# A helical minibinder against a Eubacterium serine/threonine kinase

The target is a serine/threonine protein kinase from Eubacterium, and the sequence used here may represent a single domain of it.

Target sequence: MYHWLSNVLKEEYSFVKCLKKSEESQVLVYRNKSTQTNIIVRHITSGIDIYEKLLTIKSEYLPQIYEVARGEHEALVLEEYIPGISVGEVLKSGLYTEEGTIKIIKGICDGLTVLHNHNIIHRDIKPDNIMITDSGNVKIIDFNASKEYKMEEEKDTRVLGTTGFAAPEQYGISQSDERTDIYAIGVLINVMLTGEHPSKVMCKGKMKKIVKKAMSINPTDRYQNCEELKNAL

The site draws on several stretches of the target's chain. A short helix bearing E89, V90, K92 and S93 leads into a loop from G94 to T97, followed by a helix bearing G100. Nearby lie G84, I85 and the segment from I132 to G136, while V16, K17, V29 and Y81 form another patch.

The binder is a helical miniprotein of 79 residues.

Starting sequence: MSKKEELKKLFDEAVEKLKKKFGLSPEQVKFLQVQYPKMKLKSKEALKDFLERLVKYLTEDKEIQKAMRKLIEDFFKKV

This is the structural model for those sequences.
């Protein structure tokens, strides 16, 4: 299947550009020659099982995964191209209003609820992984750091995430669960409102209380799921 | 007229000038219009920078991008 998919890409698609490259993943844009529509092609060495699980999940808050072609130590993933702009890119020009932040965070909560109901923890919620589409809708992207929650495990087997957004348990203290993503939402709210990590500049008012609770060191002191956080906004 | 209302008027005018000059599609106009209400923009300079940053999401053509940024710059010099 890996070889077959590589041939389909050569025959039916044109390479457009590389969006991202790291040791564990490469994110490419290809364009279908006949339809002129774009597609994401991911070359990954980690998170393959998560992308295979995502094949069966449909949500307006997530990109559709079309195909996962597993090789020996790697995979090619065909994924929906999301026309739009990331929150991270917009933040380079200015900050979000409280109202704008609430609308975006509610969309993220809805998308994470879908993932969490399938025992998938994103683990890398940050501005660059949140897309605002041409229609103004929210989509969560990039599942390279994602993990399946397993009740029998006591802690994560890999330390992943982005500094400043990663919850304490991501550093090997205990297993990540859905409250891990809630911590990152707390940081994200503050960055959207202030441009800074809450340890440097904390937002004010009602949102401050939400950020502090979401970021509690002890997961039991956080909102216990995304619906709870959403309802507090 | 409040500062917020003044900035909204300037945004609408800038988008209309871009639309007329470069033939923006309804989808491209909508892209600009859905981003703006979510932003806390406090000055004409912030609004100008915001629009200039969004230009690369309207077209892949670098020469058209330069022309769009020039139009935005010229518009904000007059207001």
């Amino acid at each position: 299947m890996y070889h077959w998919l590589s041939n389909v890409l050569k025959e039916e698609y044109s390479f457009v550009k590389c969006l991202k490259k790291s040791e564990e993943s490469q994110v490419l844009v290809y364009r279908n020659k006949s339809t002129q529509t774009n597609i994401i092609v991911r070359h990954i060495t980690s998170g393959i099982d998560i992308y295979e699980k995502l094949l069966t999940i449909k949500s307006e808050y997530l990109p559709q995964i079309y195909e996962v072609a597993r090789g020996e130590h790697e995979a090619l993933v065909l994924e929906e191209y999301i026309p739009g702009i990331s929150v991270g890119e917009v933040l380079k020009s200015g900050l979000y209003t409280e109202e704008g932040t609430i609308k975006i965070i509610k969309g993220i909560c809805d998308g994470l609820t879908v993932l969490h109901n399938h025992n998938i923890i994103h683990r890398d919620i940050k501005p660059d992984n949140i897309m605002i589409t041409d229609s103004g809708n929210v989509k969560i992207i990039d599942f390279n750091a994602s993990k399946e929650y397993k009740m029998e495990e006591e802690k994560d087997t890999r330390v992943l995430g982005t500094t400043g957004f990663a919850a304490p348990e991501q550093y090997g203290i205990s297993q990540s669960d859905e409250r891990t993503d809630i911590y990152a939402i707390g940081v994200l709210i503050n960055v959207m409102l202030t441009g800074e990590h809450p340890s440097k500049v904390m937002c004010k008012g009602k949102m401050k209380k939400i950020v502090k609770k979401a970021m509690s060191i002890n997961p039991t002191d956080r909102y216990q799921n995304c619906e709870e956080l959403k309802n507090a906004l | 007229m409040s500062k917020k209302e003044e900035l909204k008027k300037l945004f609408d005018e800038a988008v209309e000038k871009l639309k007329k000059k470069f033939g923006l599609s309804p989808e491209q106009v909508k892209f600009l219009q859905v981003q703006y209400p979510k932003m806390k923009l406090k000055s004409k300079e912030a609004l100008k920078d915001f629009l200039e940053r969004l230009v690369k999401y309207l077209t892949e053509d670098k020469e058209i991008q330069k022309a769009m940024r020039k139009l935005i710059e010229d518009f904000f010099k007059k207001v």

Each trial makes one or more replacements in the template, meaning the best design so far, and is compared with it. All structures and effects described here are a model's predictions, not measurements.

## The loop around target Y96

Trial 1 makes the replacement K38L in the binder's second helix. The lysine has no assignable partners, because the starting design cannot be placed on the target with confidence. By the model, the variant is far more likely to bind, and it becomes the template. L38 rests against target Y96 and G100, and its backbone forms a hydrogen bond with the backbone of target T97. An aromatic ring next to a glycine offers a shallow nonpolar seat, which probably suits leucine better than a charged side chain that is costly to remove from water.

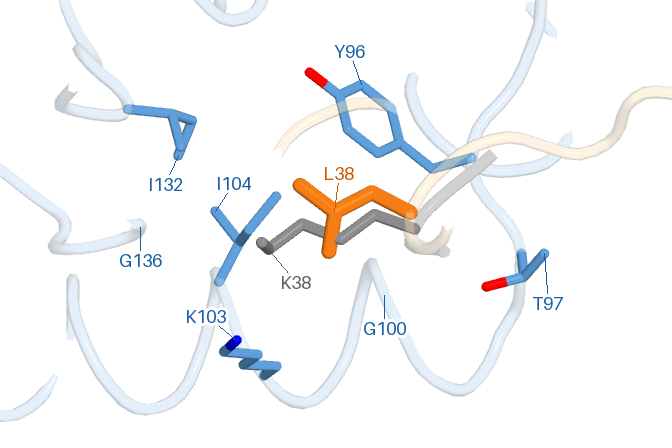
K38L is shown near target Y96, T97 and G100, with the old side chain in gray, the new one in orange and target residues in blue. Only one of the repeated predictions is pictured each time, with dashes for its possible hydrogen bonds; some don't hold up in repeat predictions, and the text doesn't count them.

## The strand bearing target V16 and K17

Trial 2 introduces E60Y in a binder loop, where the glutamate only grazes target V16 and K17. The model finds this design less likely to bind, so E60 stays. The tyrosine lies more fully against both residues and forms a hydrogen bond with target Y81. These added contacts do not explain the decline, though they show that a closer fit need not mean a better prediction.

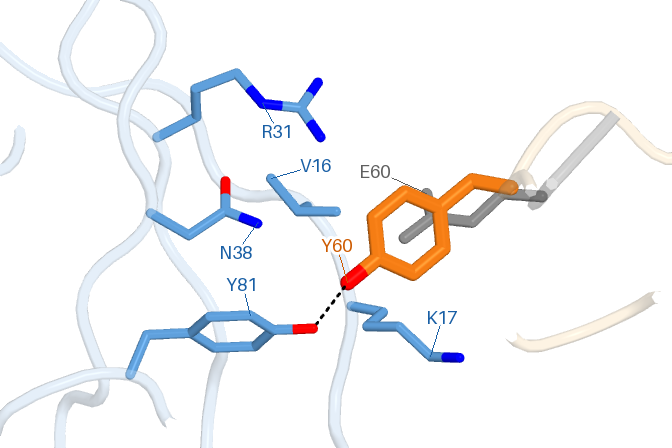
E60Y is shown with target V16, K17, R31, N38 and Y81.

## The helix end at target S93

Trial 3 lengthens an acidic side chain in the binder's third helix with D49E. The aspartate makes only light contact with target S93. The predicted likelihood of binding is about the same, and the template keeps D49. Glutamate brushes S93 just as lightly, suggesting that the same charge on a longer arm finds nothing new.

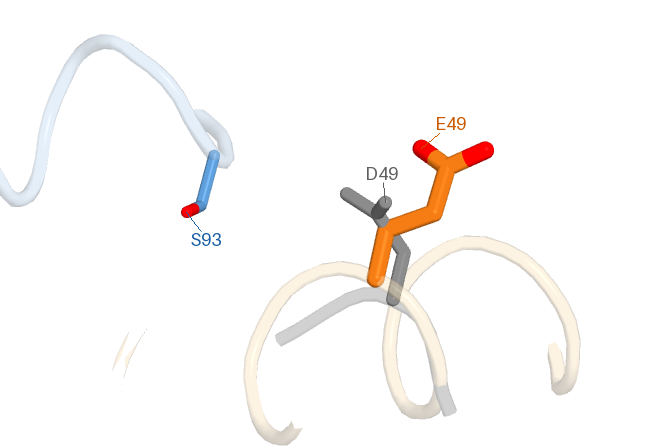
D49E is shown beside target S93.

Next door, trial 4 applies F50L to a phenylalanine that also scarcely reaches target S93. This variant is more likely to bind, by the model, and is carried forward. L50 settles against S93, while binder D49 gains a hydrogen bond to that serine and binder M39 gains contact with target L95. The smaller side chain may let the neighboring parts of the binder sit closer.

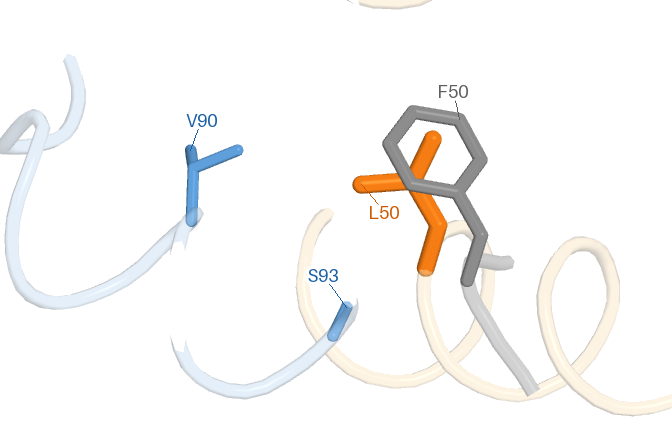
F50L is shown with target V90 and S93.

Trial 5 places A46Q one turn earlier in the same helix, where the alanine lies at the fringe of target S93. Binding becomes more likely in the model, and Q46 joins the template. The glutamine skims both S93 and G94 of the target. A polar side chain is plausible at such an edge, but contacts this faint give no clear account of the gain.

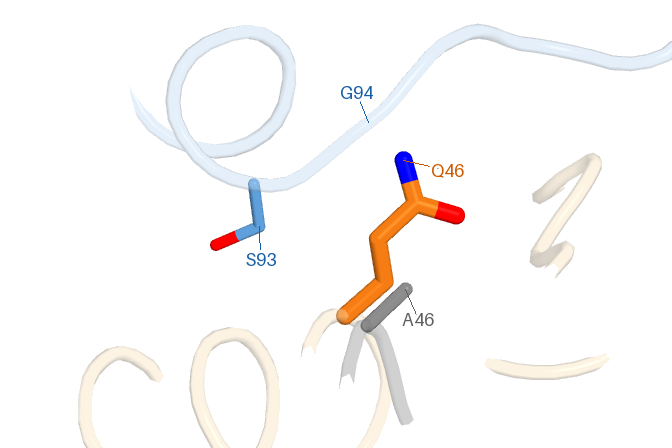
A46Q is shown with target S93 and G94.

In trial 6, L50M exchanges the leucine resting on target S93 for a longer, unbranched residue. The model rates the result far less likely to bind, and L50 is retained. Methionine keeps only a glancing contact with S93. Binder M39 shifts from target L95 and Y96 toward S93, and binder R53 loses its packing against target E89. A new salt bridge between binder E60 and target R31 does not compensate. The shape at position 50 appears to influence how the surrounding interface seats.

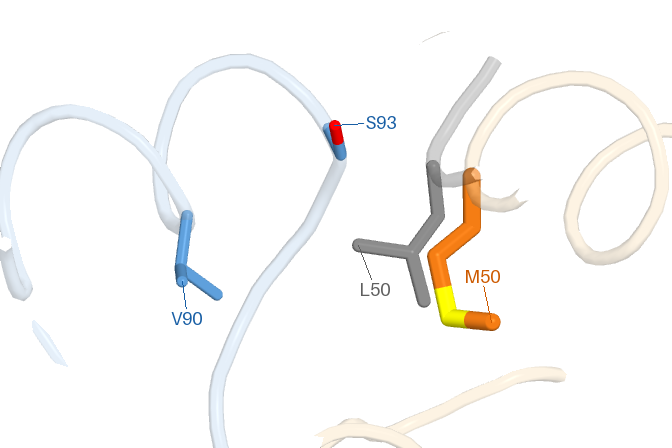
L50M is shown with target V90 and S93.

## The surface between target V90 and Y96

Trial 7 tests M39Y in the loop after the binder's second helix. The methionine nestles among target V90, G94, L95 and Y96. With tyrosine, the design is far less likely to bind, by the model, and the template is unchanged. The variant has no reliable placement, so its contacts cannot be read. A flexible methionine can follow an uneven surface, whereas a rigid ring with a polar tip probably cannot fit the same space.

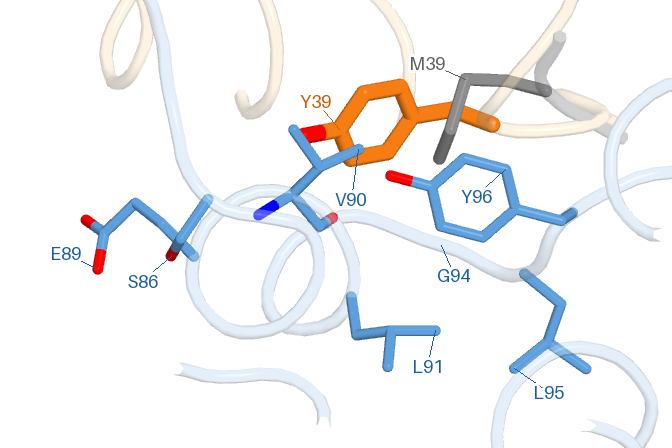
M39Y is shown with the variant laid onto the earlier design's pose, near target V90, G94, L95 and Y96.

## Outside the contact surface

Trial 8 reverses a charge in the binder's first helix with K21E. The lysine has no persistent partner on the target. The model sees essentially no change in the likelihood of binding, and K21 remains. Glutamate finds no lasting contact either, which is consistent with a position whose charge matters little to recognition.

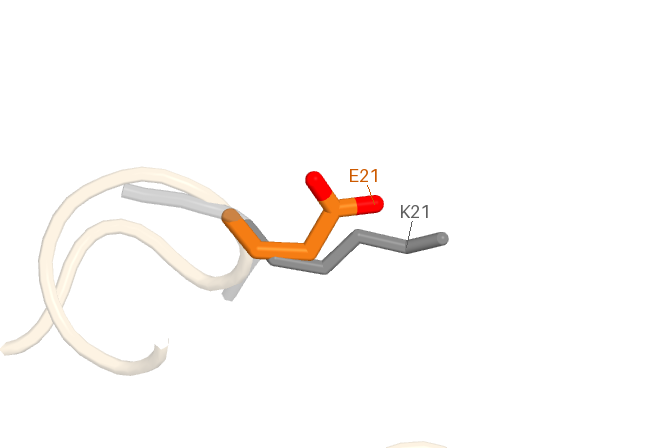
K21E is shown on the binder, with no target residue close enough to be drawn.

## The face from target I85 to S93

Trial 9 makes L54M in the binder's third helix, where leucine leans on target I85. The variant is about as likely to bind as the template, by the model, and is not adopted. Methionine touches I85 more lightly, while the backbone of binder L50 gains a hydrogen bond to target S93. The loss and the gain may roughly cancel.

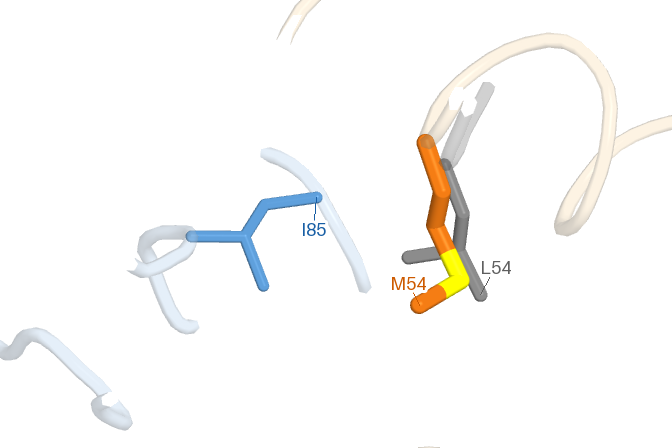
L54M is shown beside target I85.

Trial 10, Y57F, removes the hydroxyl from a binder tyrosine that lies across target I85 and E89. Binding is predicted to be less likely, so the tyrosine stays. Phenylalanine meets the same target residues, and the contacts therefore leave the difference unexplained.

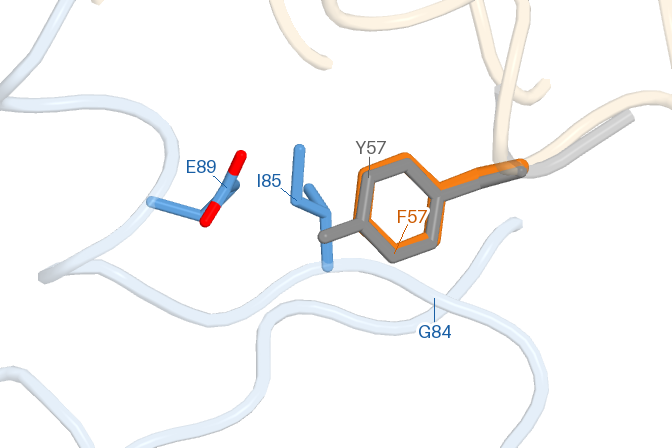
Y57F is shown with target G84, I85 and E89.

Trial 11 exchanges one positive residue for another with R53K. The binder's arginine lies along target E89 and K92, forming a salt bridge with E89 and a hydrogen bond with S93 despite the like charge of K92 nearby. By the model, the lysine variant is far less likely to bind, and R53 is kept. Lysine retains only the contact with K92. Arginine's broad guanidinium group can donate hydrogen bonds in several directions, so its geometry probably matters here beyond its charge.

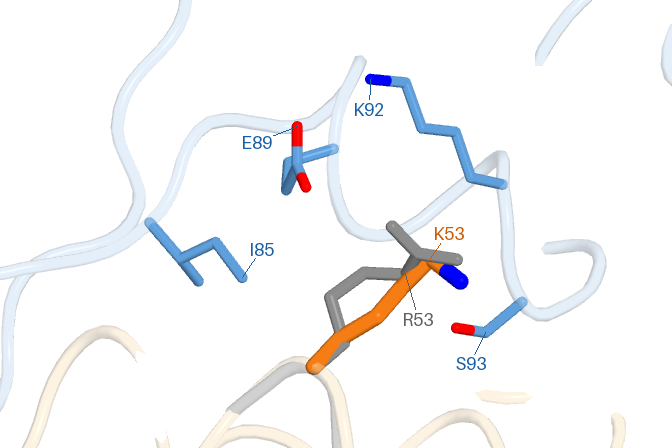
R53K is shown with target I85, E89, K92 and S93.

Trial 12 returns to the tyrosine covering target I85 and E89, this time with Y57L. The modelled likelihood of binding hardly moves, and Y57 stays in the template. Leucine holds I85 but not E89. Elsewhere, binder F31 leaves target I85, binder M39 trades target L95 and Y96 for S93, and the backbone of binder L50 gains a hydrogen bond to S93. Since leucine is tolerated, neither the ring nor the hydroxyl is indispensable. The binder may compensate by settling differently.

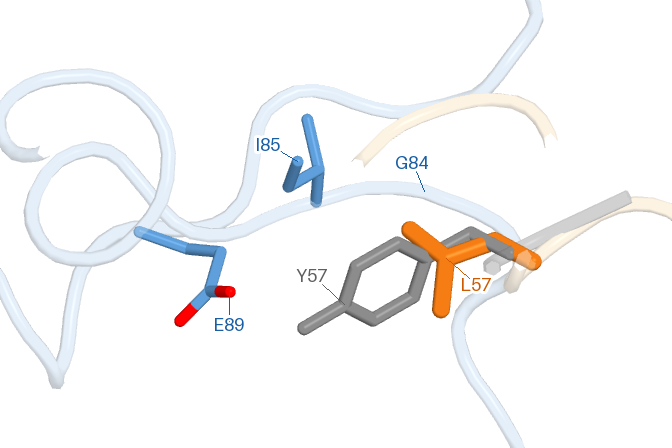
Y57L is shown with target G84, I85 and E89.

With L50I, trial 13 swaps the leucine against target S93 for its isomer. The design is less likely to bind, according to the model, and is set aside. Isoleucine reaches target V90 as well as S93, but binder M39 loses target L95 and Y96, and binder Y57 loses target E89. Similar losses are tolerated in trial 12, so they are an incomplete explanation. Taken with the phenylalanine and methionine results, this suggests that position 50 favors leucine's particular size and branching.

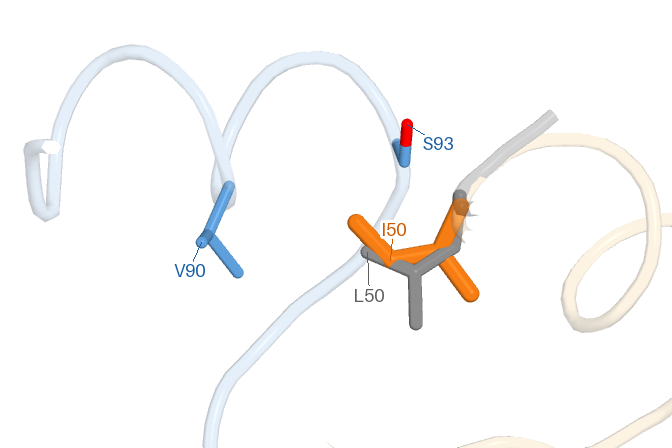
L50I is shown with target V90 and S93.

## The turn at target S135

Trial 14 makes K30L in the binder's second helix, where the lysine rests against target S135. The model judges the variant far less likely to bind, and K30 is retained. Leucine still contacts S135, so no lost partner accounts for the drop. One possibility is that this polar turn, which includes the acidic D134, prefers a positive, well-hydrated neighbor to a nonpolar one.

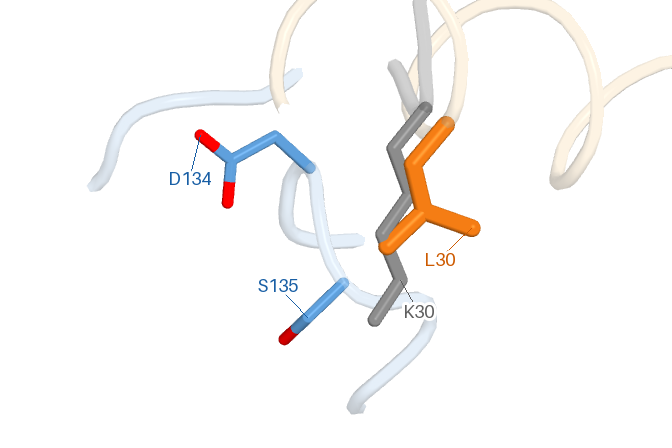
K30L is shown with target D134 and S135.

## The patch around target V16 and Y81

Trial 15 combines Y36F, E60F and R69I. Binder Y36, in the second helix, and R69, in the fourth, have no regular contact with the target. In the current template, E60 lies against target V16 and forms a salt bridge with target K17. Together the replacements make the design more likely to bind, by the model, and all three are carried forward.

F60 gives up the salt bridge and spreads over target V16, K17, V29 and Y81. F36 and I69 still have no steady target partners, while binder Q35 loses target I85 and binder M39 loses target L95. Valines, a tyrosine ring and the hydrocarbon stem of a lysine make a plausible bed for phenylalanine. The tyrosine of trial 2 may be held differently by its hydroxyl, although that trial uses an earlier template. The other replacements could also act through the binder's own fold, so none of the three can be credited alone.

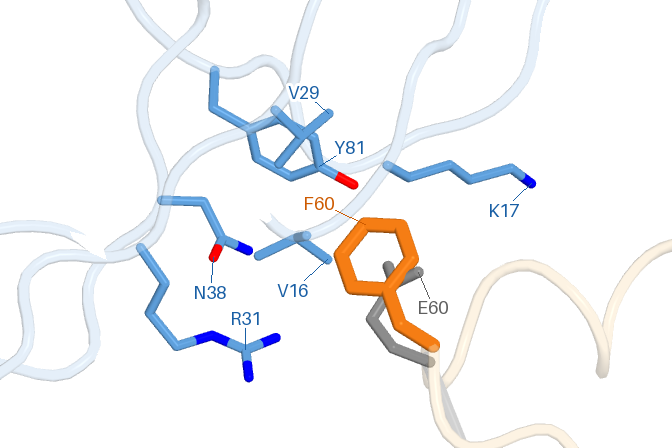
E60F is shown with target V16, K17, V29 and Y81.

## The interface as a whole

The best design overall is that of trial 15, carrying Y36F, K38L, A46Q, F50L, E60F and R69I. By the model, it is far more likely to bind than the starting design, and its interface is predicted with confidence.

Final sequence: MSKKEELKKLFDEAVEKLKKKFGLSPEQVKFLQVQFPLMKLKSKEQLKDLLERLVKYLTFDKEIQKAMIKLIEDFFKKV

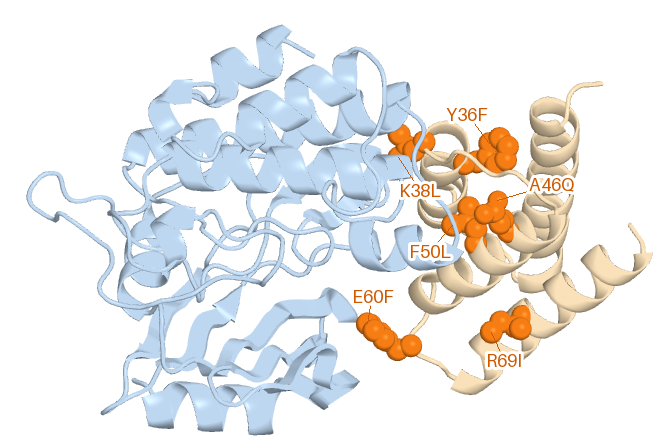
The whole final complex is shown with the target in pale blue, the binder in pale orange and the side chains that differ from the start as orange spheres.

The predictions favor a binder that lays nonpolar side chains around the target's Y96 loop. Leucine at binder position 38 covers target Y96 and G100, and flexible methionine at 39 fits against V90, G94 and Y96. Backbone hydrogen bonds join binder L38 to target T97 and binder K40 to target L95. Nearby, binder F31 meets target G84, I85 and D134, and binder V34 meets G136, although neither is tested by replacement.

Along the binder's third helix, the predictions favor arginine at 53 to link target E89 and S93, leucine at 50 against S93, and glutamine over alanine at 46. There is more latitude at 49 (aspartate or glutamate), at 54 (leucine or methionine) and at 57 (tyrosine or leucine). Elsewhere they favor lysine at 30 beside target S135 and, at least in company with F36 and I69, phenylalanine at 60 on the patch around target V16 and Y81.

The binder residues that the predictions most strongly discourage are lysine at 38 or 53, tyrosine at 39, methionine at 50 and leucine at 30. Phenylalanine or isoleucine at 50, phenylalanine at 57 and tyrosine at 60 also fare worse. In the model, this target distinguishes between side chains of the same charge or similar hydrophobicity, so even a conservative replacement needs to be judged by its shape and the hydrogen bonds it can make.